# Reading nanobody mutations against FliS

The target is the bacterial flagellar secretion chaperone FliS: MNAYMNQYQTNQILTASPEQILIMLYDGAIRFCRQAIAASDNGNITMKLERISKTFAIITEFSNSLNHEIGGDIAGDLDGLYHFMLRELNHARKDTTGEHLRNVEKLLVDLRLTWGEAVEINKREQGMTALQQPDAEQSVQMPVKRLSAAG

The starting nanobody is: EVQLLESGGGEVQPGGSLRLSCAASGFDLEDFVMSWYRQAPGKQREWVSTISHDGRTVYAESVKGRFTISRDNAKNTLYLQMSSLRAEDTAVYYCAALDENNLLSVSTGRPEMDYWGQGTLVTVKP

Predicted starting complex, target first:
Amino acid sequence: MNAYMNQYQTNQILTASPEQILIMLYDGAIRFCRQAIAASDNGNITMKLERISKTFAIITEFSNSLNHEIGGDIAGDLDGLYHFMLRELNHARKDTTGEHLRNVEKLLVDLRLTWGEAVEINKREQGMTALQQPDAEQSVQMPVKRLSAAG
Amino acid sequence: EVQLLESGGGEVQPGGSLRLSCAASGFDLEDFVMSWYRQAPGKQREWVSTISHDGRTVYAESVKGRFTISRDNAKNTLYLQMSSLRAEDTAVYYCAALDENNLLSVSTGRPEMDYWGQGTLVTVKP
Repeated sequence: MNAYMNQYQTNQILTASPEQILIMLYDGAIRFCRQAIAASDNGNITMKLERISKTFAIITEFSNSLNHEIGGDIAGDLDGLYHFMLRELNHARKDTTGEHLRNVEKLLVDLRLTWGEAVEINKREQGMTALQQPDAEQSVQMPVKRLSAAG
Repeated sequence: EVQLLESGGGEVQPGGSLRLSCAASGFDLEDFVMSWYRQAPGKQREWVSTISHDGRTVYAESVKGRFTISRDNAKNTLYLQMSSLRAEDTAVYYCAALDENNLLSVSTGRPEMDYWGQGTLVTVKP
């Protein structure tokens, strides 16, 4: 998150905050996953597979953005959840029940909520030390932090 | 042809309120992530607020609790309700739209908004 944080701070004229970027990506993944569920329920296989692929791409970005040096065990736990969801999406390509897609949707919703809470807690702490933005820590905790690792 | 047209700007006393509108044409607002940005005289443009496809909202810290972003998909219009206005809120306000299919572009740290409005001026008198 540190390298991304510095880049985002430099570019903030035209860019969202790191927290906004993560929430936008989670919202997109949830929307695509819900569209895949609807397509599955309607027997629209082409749409289901296309929306699964869009969901898959965003979750892959979450996994690739983790900074394991900064995030440690939390980054490893998150990466485990992301890989579980990627496996569920692969199963859902062949599945007709929608069960695997609903598992992914629920985890994405829970993670989005947890990210929102962590961001708010970190902003209160960061506001108390406003001059010390990059390090401490920014912890959009749980989460993430280095969810937006290399860019 | 895609257009975003802001309106509702004007002069207001400190502590006052204004509601900005951004009428969209050429696309369905619900297929985009919509944002407000502002640029004060002599300063860099800064992010104000975003509303996602689901209607989930986020705000810059400087406006939390005072500004409310919303949208009306039937009218294809984005709103910014501003209250408790302060002198530092004086700026040109822009609406911007990002296509959901371009969401991954935000991971570069410089999301390229697909469309921008022309802006509407808000002046809070000292």

The site is mostly helical. FliS offers a hydrophobic patch (I21, M24, L25, F32, I58), charged side chains including D27, R31, R51, K54, E61 and R112, and a loop from N11 to A16. Numbering runs sequentially along each chain, with no antibody scheme applied. All structures and binding outcomes here are computed, not measured.

## E30->Q/V58->F/E100->Y

How is E30->Q/V58->F/E100->Y expected to bind relative to the starting design?

Likely far worse. In the start, binder E100 in CDR3 lies against FliS R31 and F32 and forms a salt bridge with R31, while binder E30 and V58 only graze the target. Tyrosine cannot supply that charge, but the variant has no reliable pose, and no single mutation can be blamed.

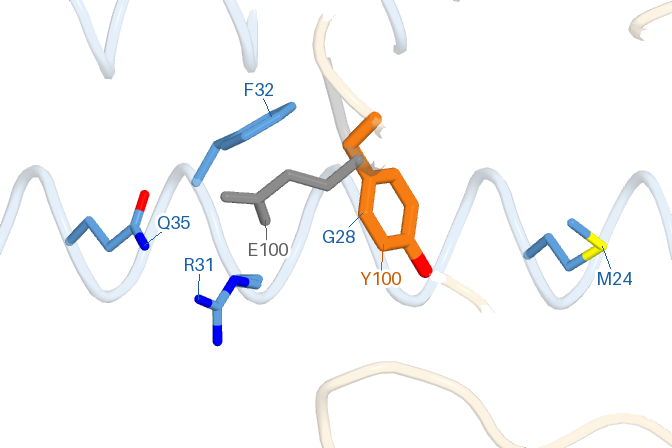
E100->Y on the earlier pose near FliS R31 and F32, with the old side chain gray, the new one orange and target residues blue. Here and below, any dashes link polar atoms that lie close in one sampled model; the discussion ignores those that don't recur across predictions.

## H53->F/E100->D/S107->L

With H53->F/E100->D/S107->L, does the binder become less sticky toward FliS?

Yes, it is predicted to be much less sticky. Binder H53 and E100 both meet FliS R31 beforehand, and binder S107 rests on FliS E61. Aspartate keeps the charge but shortens its reach, and the other mutations remove polar groups. Without a dependable pose, their effects remain unclear.

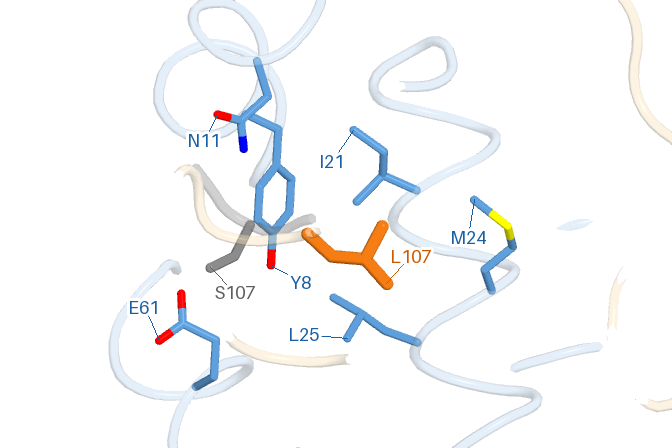
S107->L with FliS I21, M24, L25 and E61.

## H53->Y

Is there any binding benefit from H53->Y?

Yes, a predicted benefit, and this variant becomes the current lead. Histidine at this CDR2 position leans on FliS R31. Tyrosine keeps that contact and extends to FliS D27 and G28. Glycine leaves an open spot on a helix surface, which the larger ring plausibly covers.

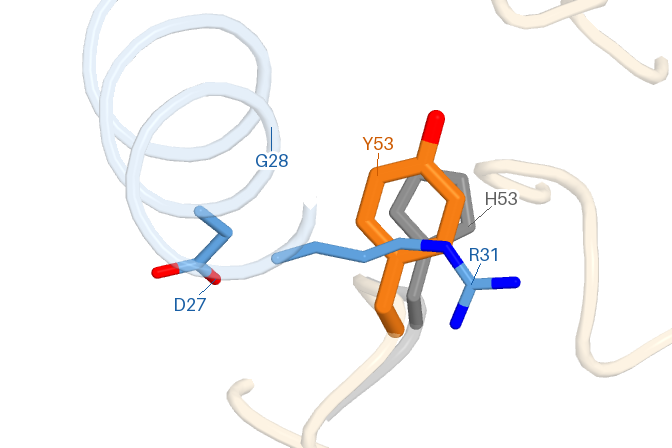
H53->Y with FliS D27, G28 and R31.

## S35->R/N101->G

If S35->R/N101->G goes into the binder, is the complex more or less stable?

Far less stable, by prediction, and no convincing pose emerges. Binder S35 in CDR1 just reaches FliS Q20 and M24, where arginine may be too bulky. Binder N101 in CDR3 hydrogen-bonds to FliS K54, and glycine gives up its amide while adding flexibility. Either mutation could be responsible.

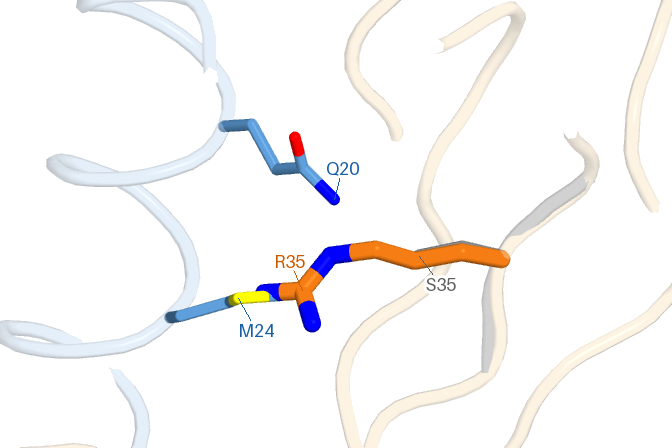
S35->R on the earlier pose, with FliS Q20 and M24.

## S107->L

Does S107->L weaken or strengthen the association with FliS?

It weakens the modelled association and is not kept. Binder S107 in CDR3 hydrogen-bonds to FliS E61, whereas leucine only brushes FliS S65. The pose shifts: binder L103 gains FliS L25, but binder S52, E100 and N101 lose their polar links to FliS D27, R51 and K54, respectively. In this background, leucine appears to cost more in polar bonding than it returns in packing.

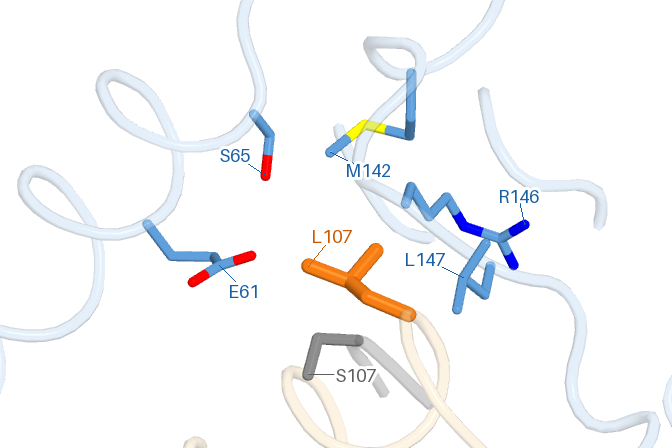
S107->L with FliS E61, S65, M142, R146 and L147.

## M113->I

What binding outcome is expected for M113->I relative to the current lead?

Likely comparable, so methionine stays. Binder M113 in CDR3 sits at the edge of contact with FliS Q20 and M24, and isoleucine makes no lasting contact with the target. The position seems to contribute little directly with either side chain.

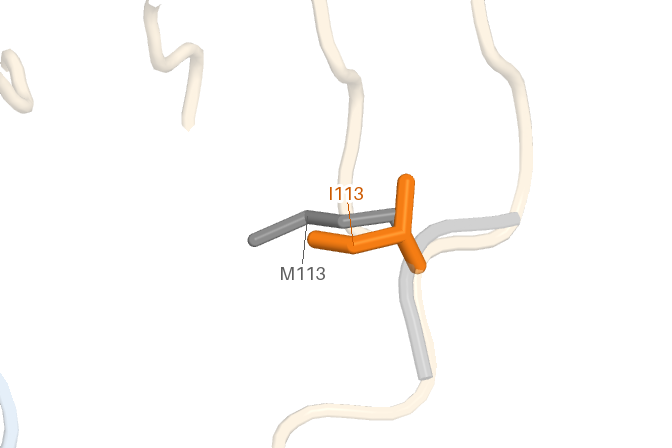
M113->I, with the old binder overlaid on the new pose.

## D31->F/S52->L

Does D31->F/S52->L make the binder less sticky toward its target?

Yes, predicted binding falls sharply, leaving no trustworthy pose. In the current lead, binder D31 in CDR1 forms a salt bridge with FliS R31, and binder S52 in CDR2 hydrogen-bonds to FliS D27. Both replacements are larger and nonpolar, so they probably leave these target charges less well partnered.

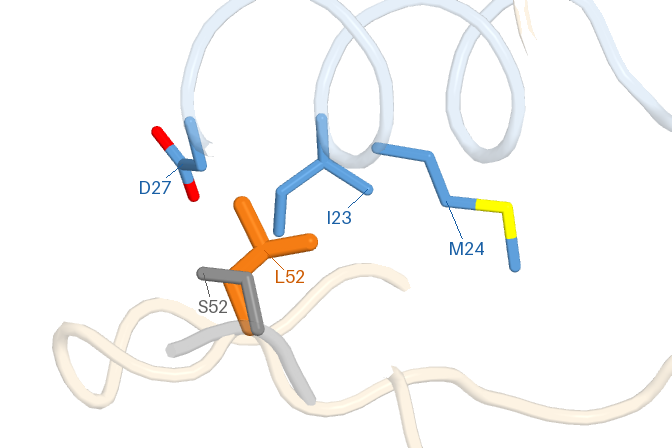
S52->L on the earlier pose, with FliS I23, M24 and D27.

## S35->D/V58->T/N101->D

Does binding gain anything from S35->D/V58->T/N101->D?

No, the set is a large predicted liability, and its pose is uncertain. Binder D35 would put a charge near hydrophobic FliS M24, and T58 adds a hydroxyl where valine rests on FliS E19 and I23. Binder D101 could in principle pair with FliS K54, though acidic FliS E50 is nearby. The trial does not separate these effects.

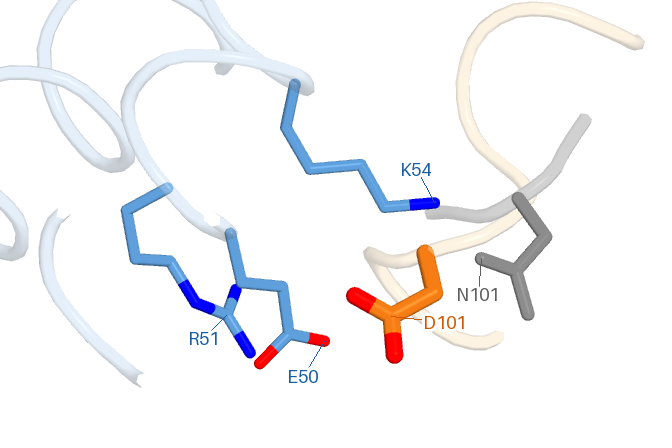
N101->D with FliS E50, R51 and K54.

## S52->R/R56->A/L104->I

Would the complex be more or less stable with S52->R/R56->A/L104->I?

It is computed to be much less stable, with no reliable placement of the binder. Binder S52 and R56 both engage FliS D27, by hydrogen bond and salt bridge, so this set may dismantle that anchor. Isoleucine also reshapes CDR3 where binder L104 fits against FliS A57, I58 and E61.

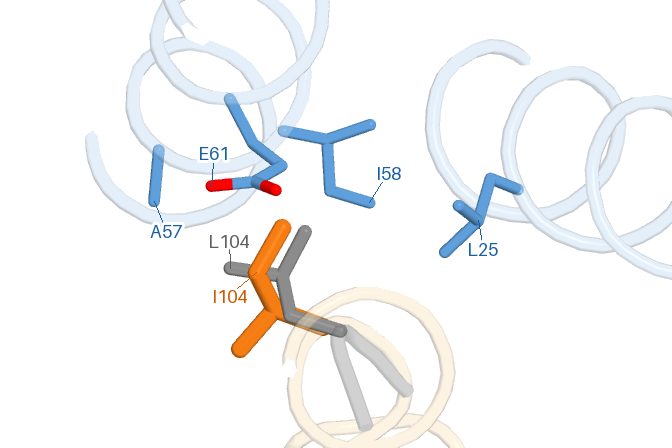
L104->I with FliS L25, A57, I58 and E61.

## D31->L/R56->K/G109->N

Is the association weakened or strengthened by D31->L/R56->K/G109->N?

Greatly weakened, in the prediction. Leucine removes the binder charge that pairs with FliS R31, lysine alters the geometry offered to FliS D27, and asparagine may constrain CDR3 where glycine skims FliS T15. These remain possibilities, since the variant yields no credible pose.

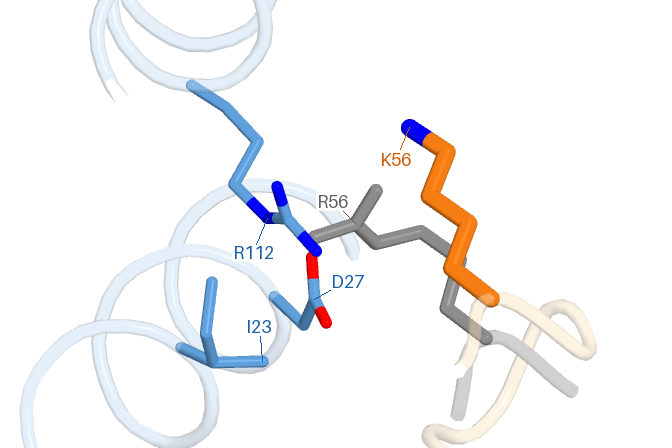
R56->K with FliS I23, D27 and R112.

## Y53->R

How should Y53->R compare with the current lead in binding?

It is likely much impaired, and its pose is unresolved. The binder's tyrosine covers FliS D27, G28 and R31. Arginine might pair with D27, but it gives up the ring and brings a positive charge toward R31. This lone mutation suggests that the patch suits an aromatic face better than a long cation.

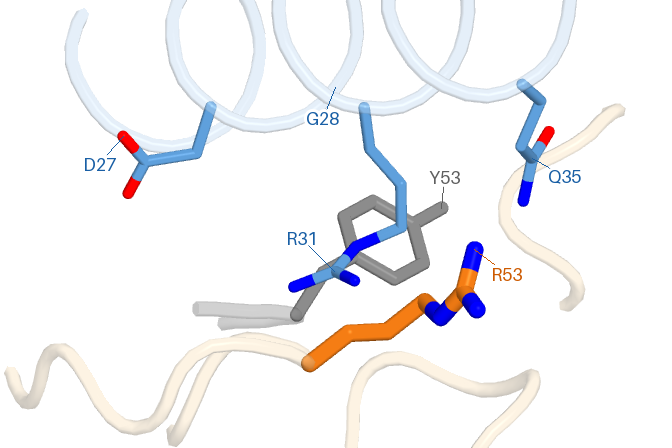
Y53->R with FliS D27, G28, R31 and Q35.

## E30->D

With E30->D, is the binder any less sticky?

No, it is predicted to be about equally sticky, and E30 stays. Binder E30 in CDR1 hardly reaches FliS R31, while D30 makes a hydrogen bond to it involving the backbone. Binder E61 gains contact with FliS K123, and binder Y53 loses FliS G28. These small changes may offset one another.

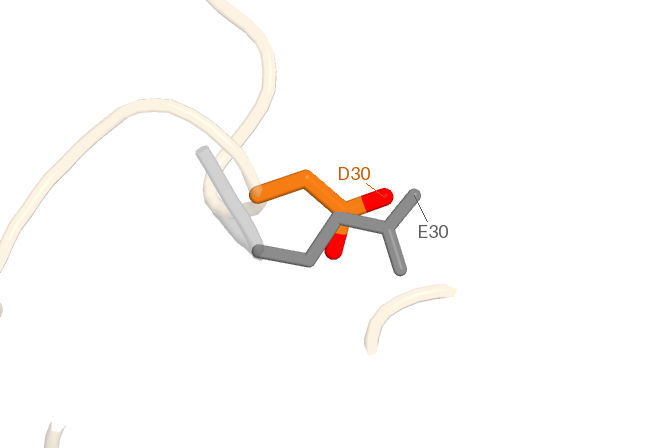
A close-up of E30->D on the binder.

## Y53->V/E100->F/R110->S

Any binding benefit from Y53->V/E100->F/R110->S?

None: it is a severe predicted liability, with no dependable pose. The binder gives up the ring over FliS G28, the acid that pairs with FliS R51 in the current lead, and the long CDR3 side chain resting on FliS I13. Any of these losses could contribute.

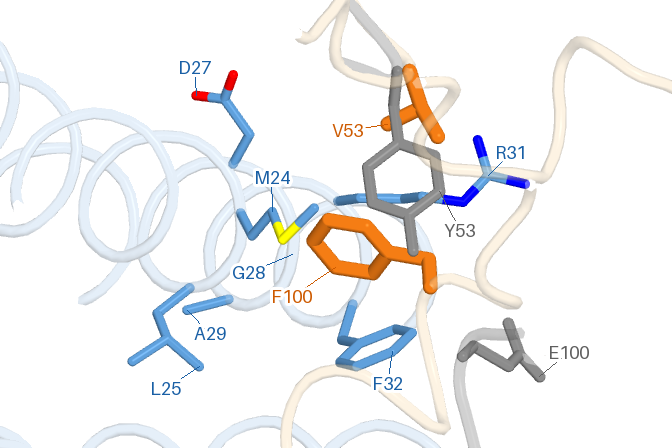
E100->F and Y53->V on the earlier pose, with FliS D27, G28, R31 and F32.

## N101->I

If the binder carries N101->I, is the complex more or less stable?

Far less stable, as modelled. Isoleucine has no polar side-chain group to replace the hydrogen bond from binder N101 to FliS K54. With nothing else mutated, the result points to that bond, or to a loop shape asparagine supports, although no firm pose is available to tell which.

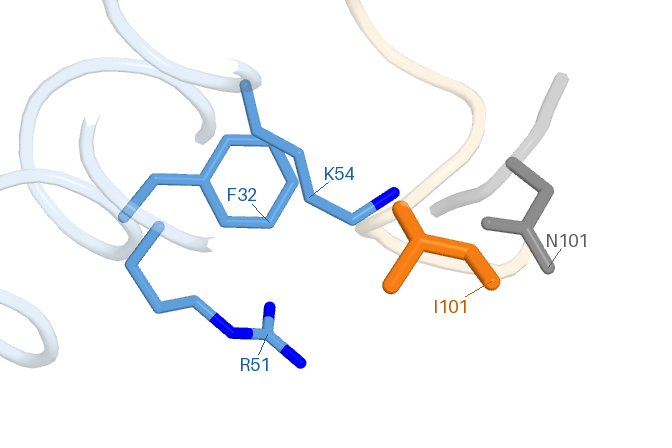
N101->I on the earlier pose, with FliS F32, R51 and K54.

## R56->T/V106->L

Does R56->T/V106->L weaken or strengthen the association?

It greatly strengthens the predicted association, and both mutations join the current lead. Binder R56 forms a salt bridge with FliS D27 but sits close to the like charge of FliS R112. Threonine hydrogen-bonds to both, plausibly because a neutral hydroxyl can donate and accept without that repulsion.

In CDR3, binder V106 touches FliS I21, M24 and L25, and leucine keeps M24 and L25. The pose shifts, bringing binder S52 and V58 onto FliS M24 and moving binder W47 from FliS Q20 to L14. Neither mutation can take the credit alone.

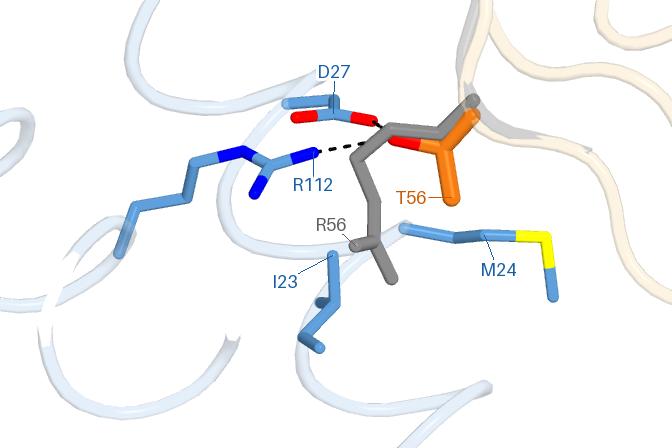
R56->T with FliS I23, M24, D27 and R112, the old binder overlaid on the new pose.

## P111->Q

What is the expected effect of P111->Q on binding, relative to the current lead?

Likely a large impairment. Both proline and glutamine touch FliS L14, but binder G109 loses its backbone-to-backbone hydrogen bond with L14, and binder S52 loses its packing against FliS D27. Proline's rigid ring probably holds CDR3 in the shape needed to pair with the target loop.

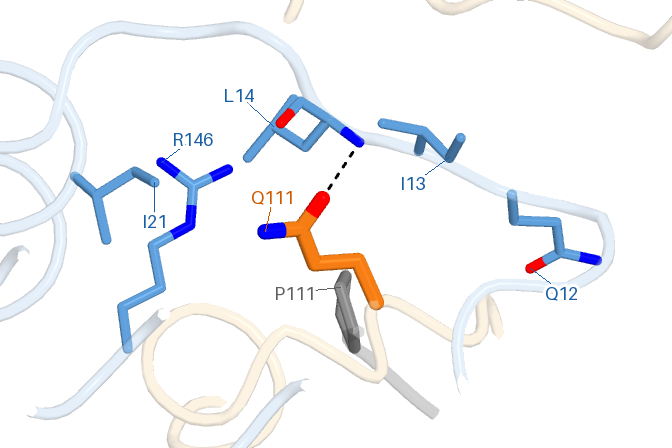
P111->Q with FliS Q12, I13, L14 and I21.

## D54->L/V58->I/S107->L

Does the binder become less sticky with D54->L/V58->I/S107->L?

No, it is predicted to become stickier, and the variant becomes the current lead. Binder D54 in CDR2 sits against the like charge of FliS D27, while leucine contacts D27 and I30, presumably relieving the repulsion. Binder I58 keeps valine's contacts with FliS Q20 and M24 but drops A16.

Binder S107 only skims the target in this background, whereas L107 settles on FliS L25 and E61. Binder L104 also trades FliS A57 for L25. S107->L alone fares worse in the earlier trial, where serine has a hydrogen bond to lose. The shifted pose may now suit leucine, or its companion mutations may outweigh a cost.

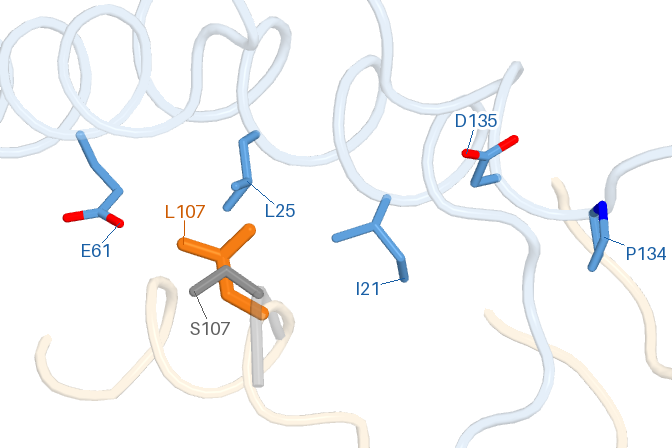
S107->L with FliS I21, L25 and E61.

## L107->M

Does L107->M bring any binding benefit?

Neither benefit nor harm is predicted, so leucine stays. Methionine lies against the same FliS L25 and E61, although binder R45 loses FliS Q12 and binder L104 loses FliS L25. In this setting, the position appears to accept either hydrophobic side chain.

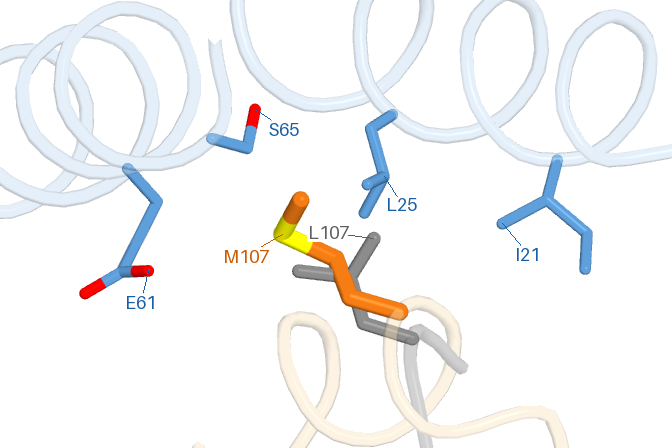
L107->M with FliS I21, L25, E61 and S65.

## H53->Y/D54->L/R56->T/V58->I/V106->L/S107->L

Which design ranks highest overall?

The one carrying these six mutations, which has a confidently modelled interface and is predicted to bind far better than the start: EVQLLESGGGEVQPGGSLRLSCAASGFDLEDFVMSWYRQAPGKQREWVSTISYLGTTIYAESVKGRFTISRDNAKNTLYLQMSSLRAEDTAVYYCAALDENNLLSLLTGRPEMDYWGQGTLVTVKP

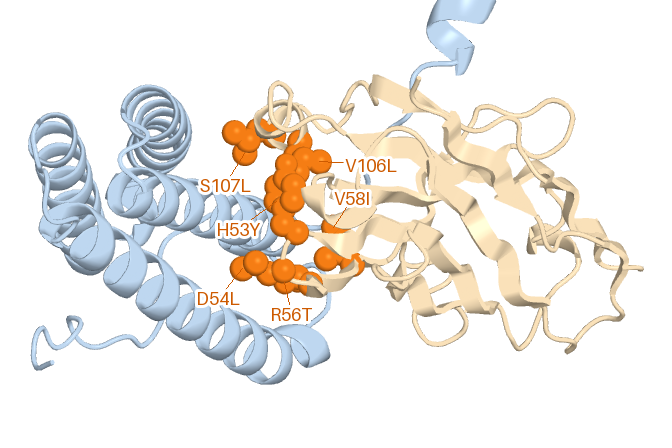
The whole final complex, with FliS pale blue, the binder pale orange and side chains that differ from the start as orange spheres.

What does FliS want from a binder?

In CDR2, the predictions favor neutral side chains around FliS D27: small hydrogen-bonding S52 and T56, with T56 also reaching FliS R112, and tyrosine at 53 over FliS G28 and R31. Binder L54 and I58 add hydrophobic cover for FliS I30 and M24. The support for L54, T56, I58 and L106 comes only from combined mutations.

In CDR3, they favor leucines at 103, 104 and 107 around FliS L25, with 107 apparently depending on its surroundings and also accepting methionine. Polar partners border that patch: binder N101 for FliS K54, binder E100 for FliS R51 and, from CDR1, binder D31 for FliS R31. Binder P111 and the G109 backbone hold FliS L14, while framework Y37, R45, W47 and W116 line the same target loop.

The predictions argue most directly against arginine at binder position 53, isoleucine at 101 and glutamine at 111. More tentatively, they disfavor a charge at 35, bulk at 52, loss of the acids at 31 and 100, and like charges beside FliS D27 or R112.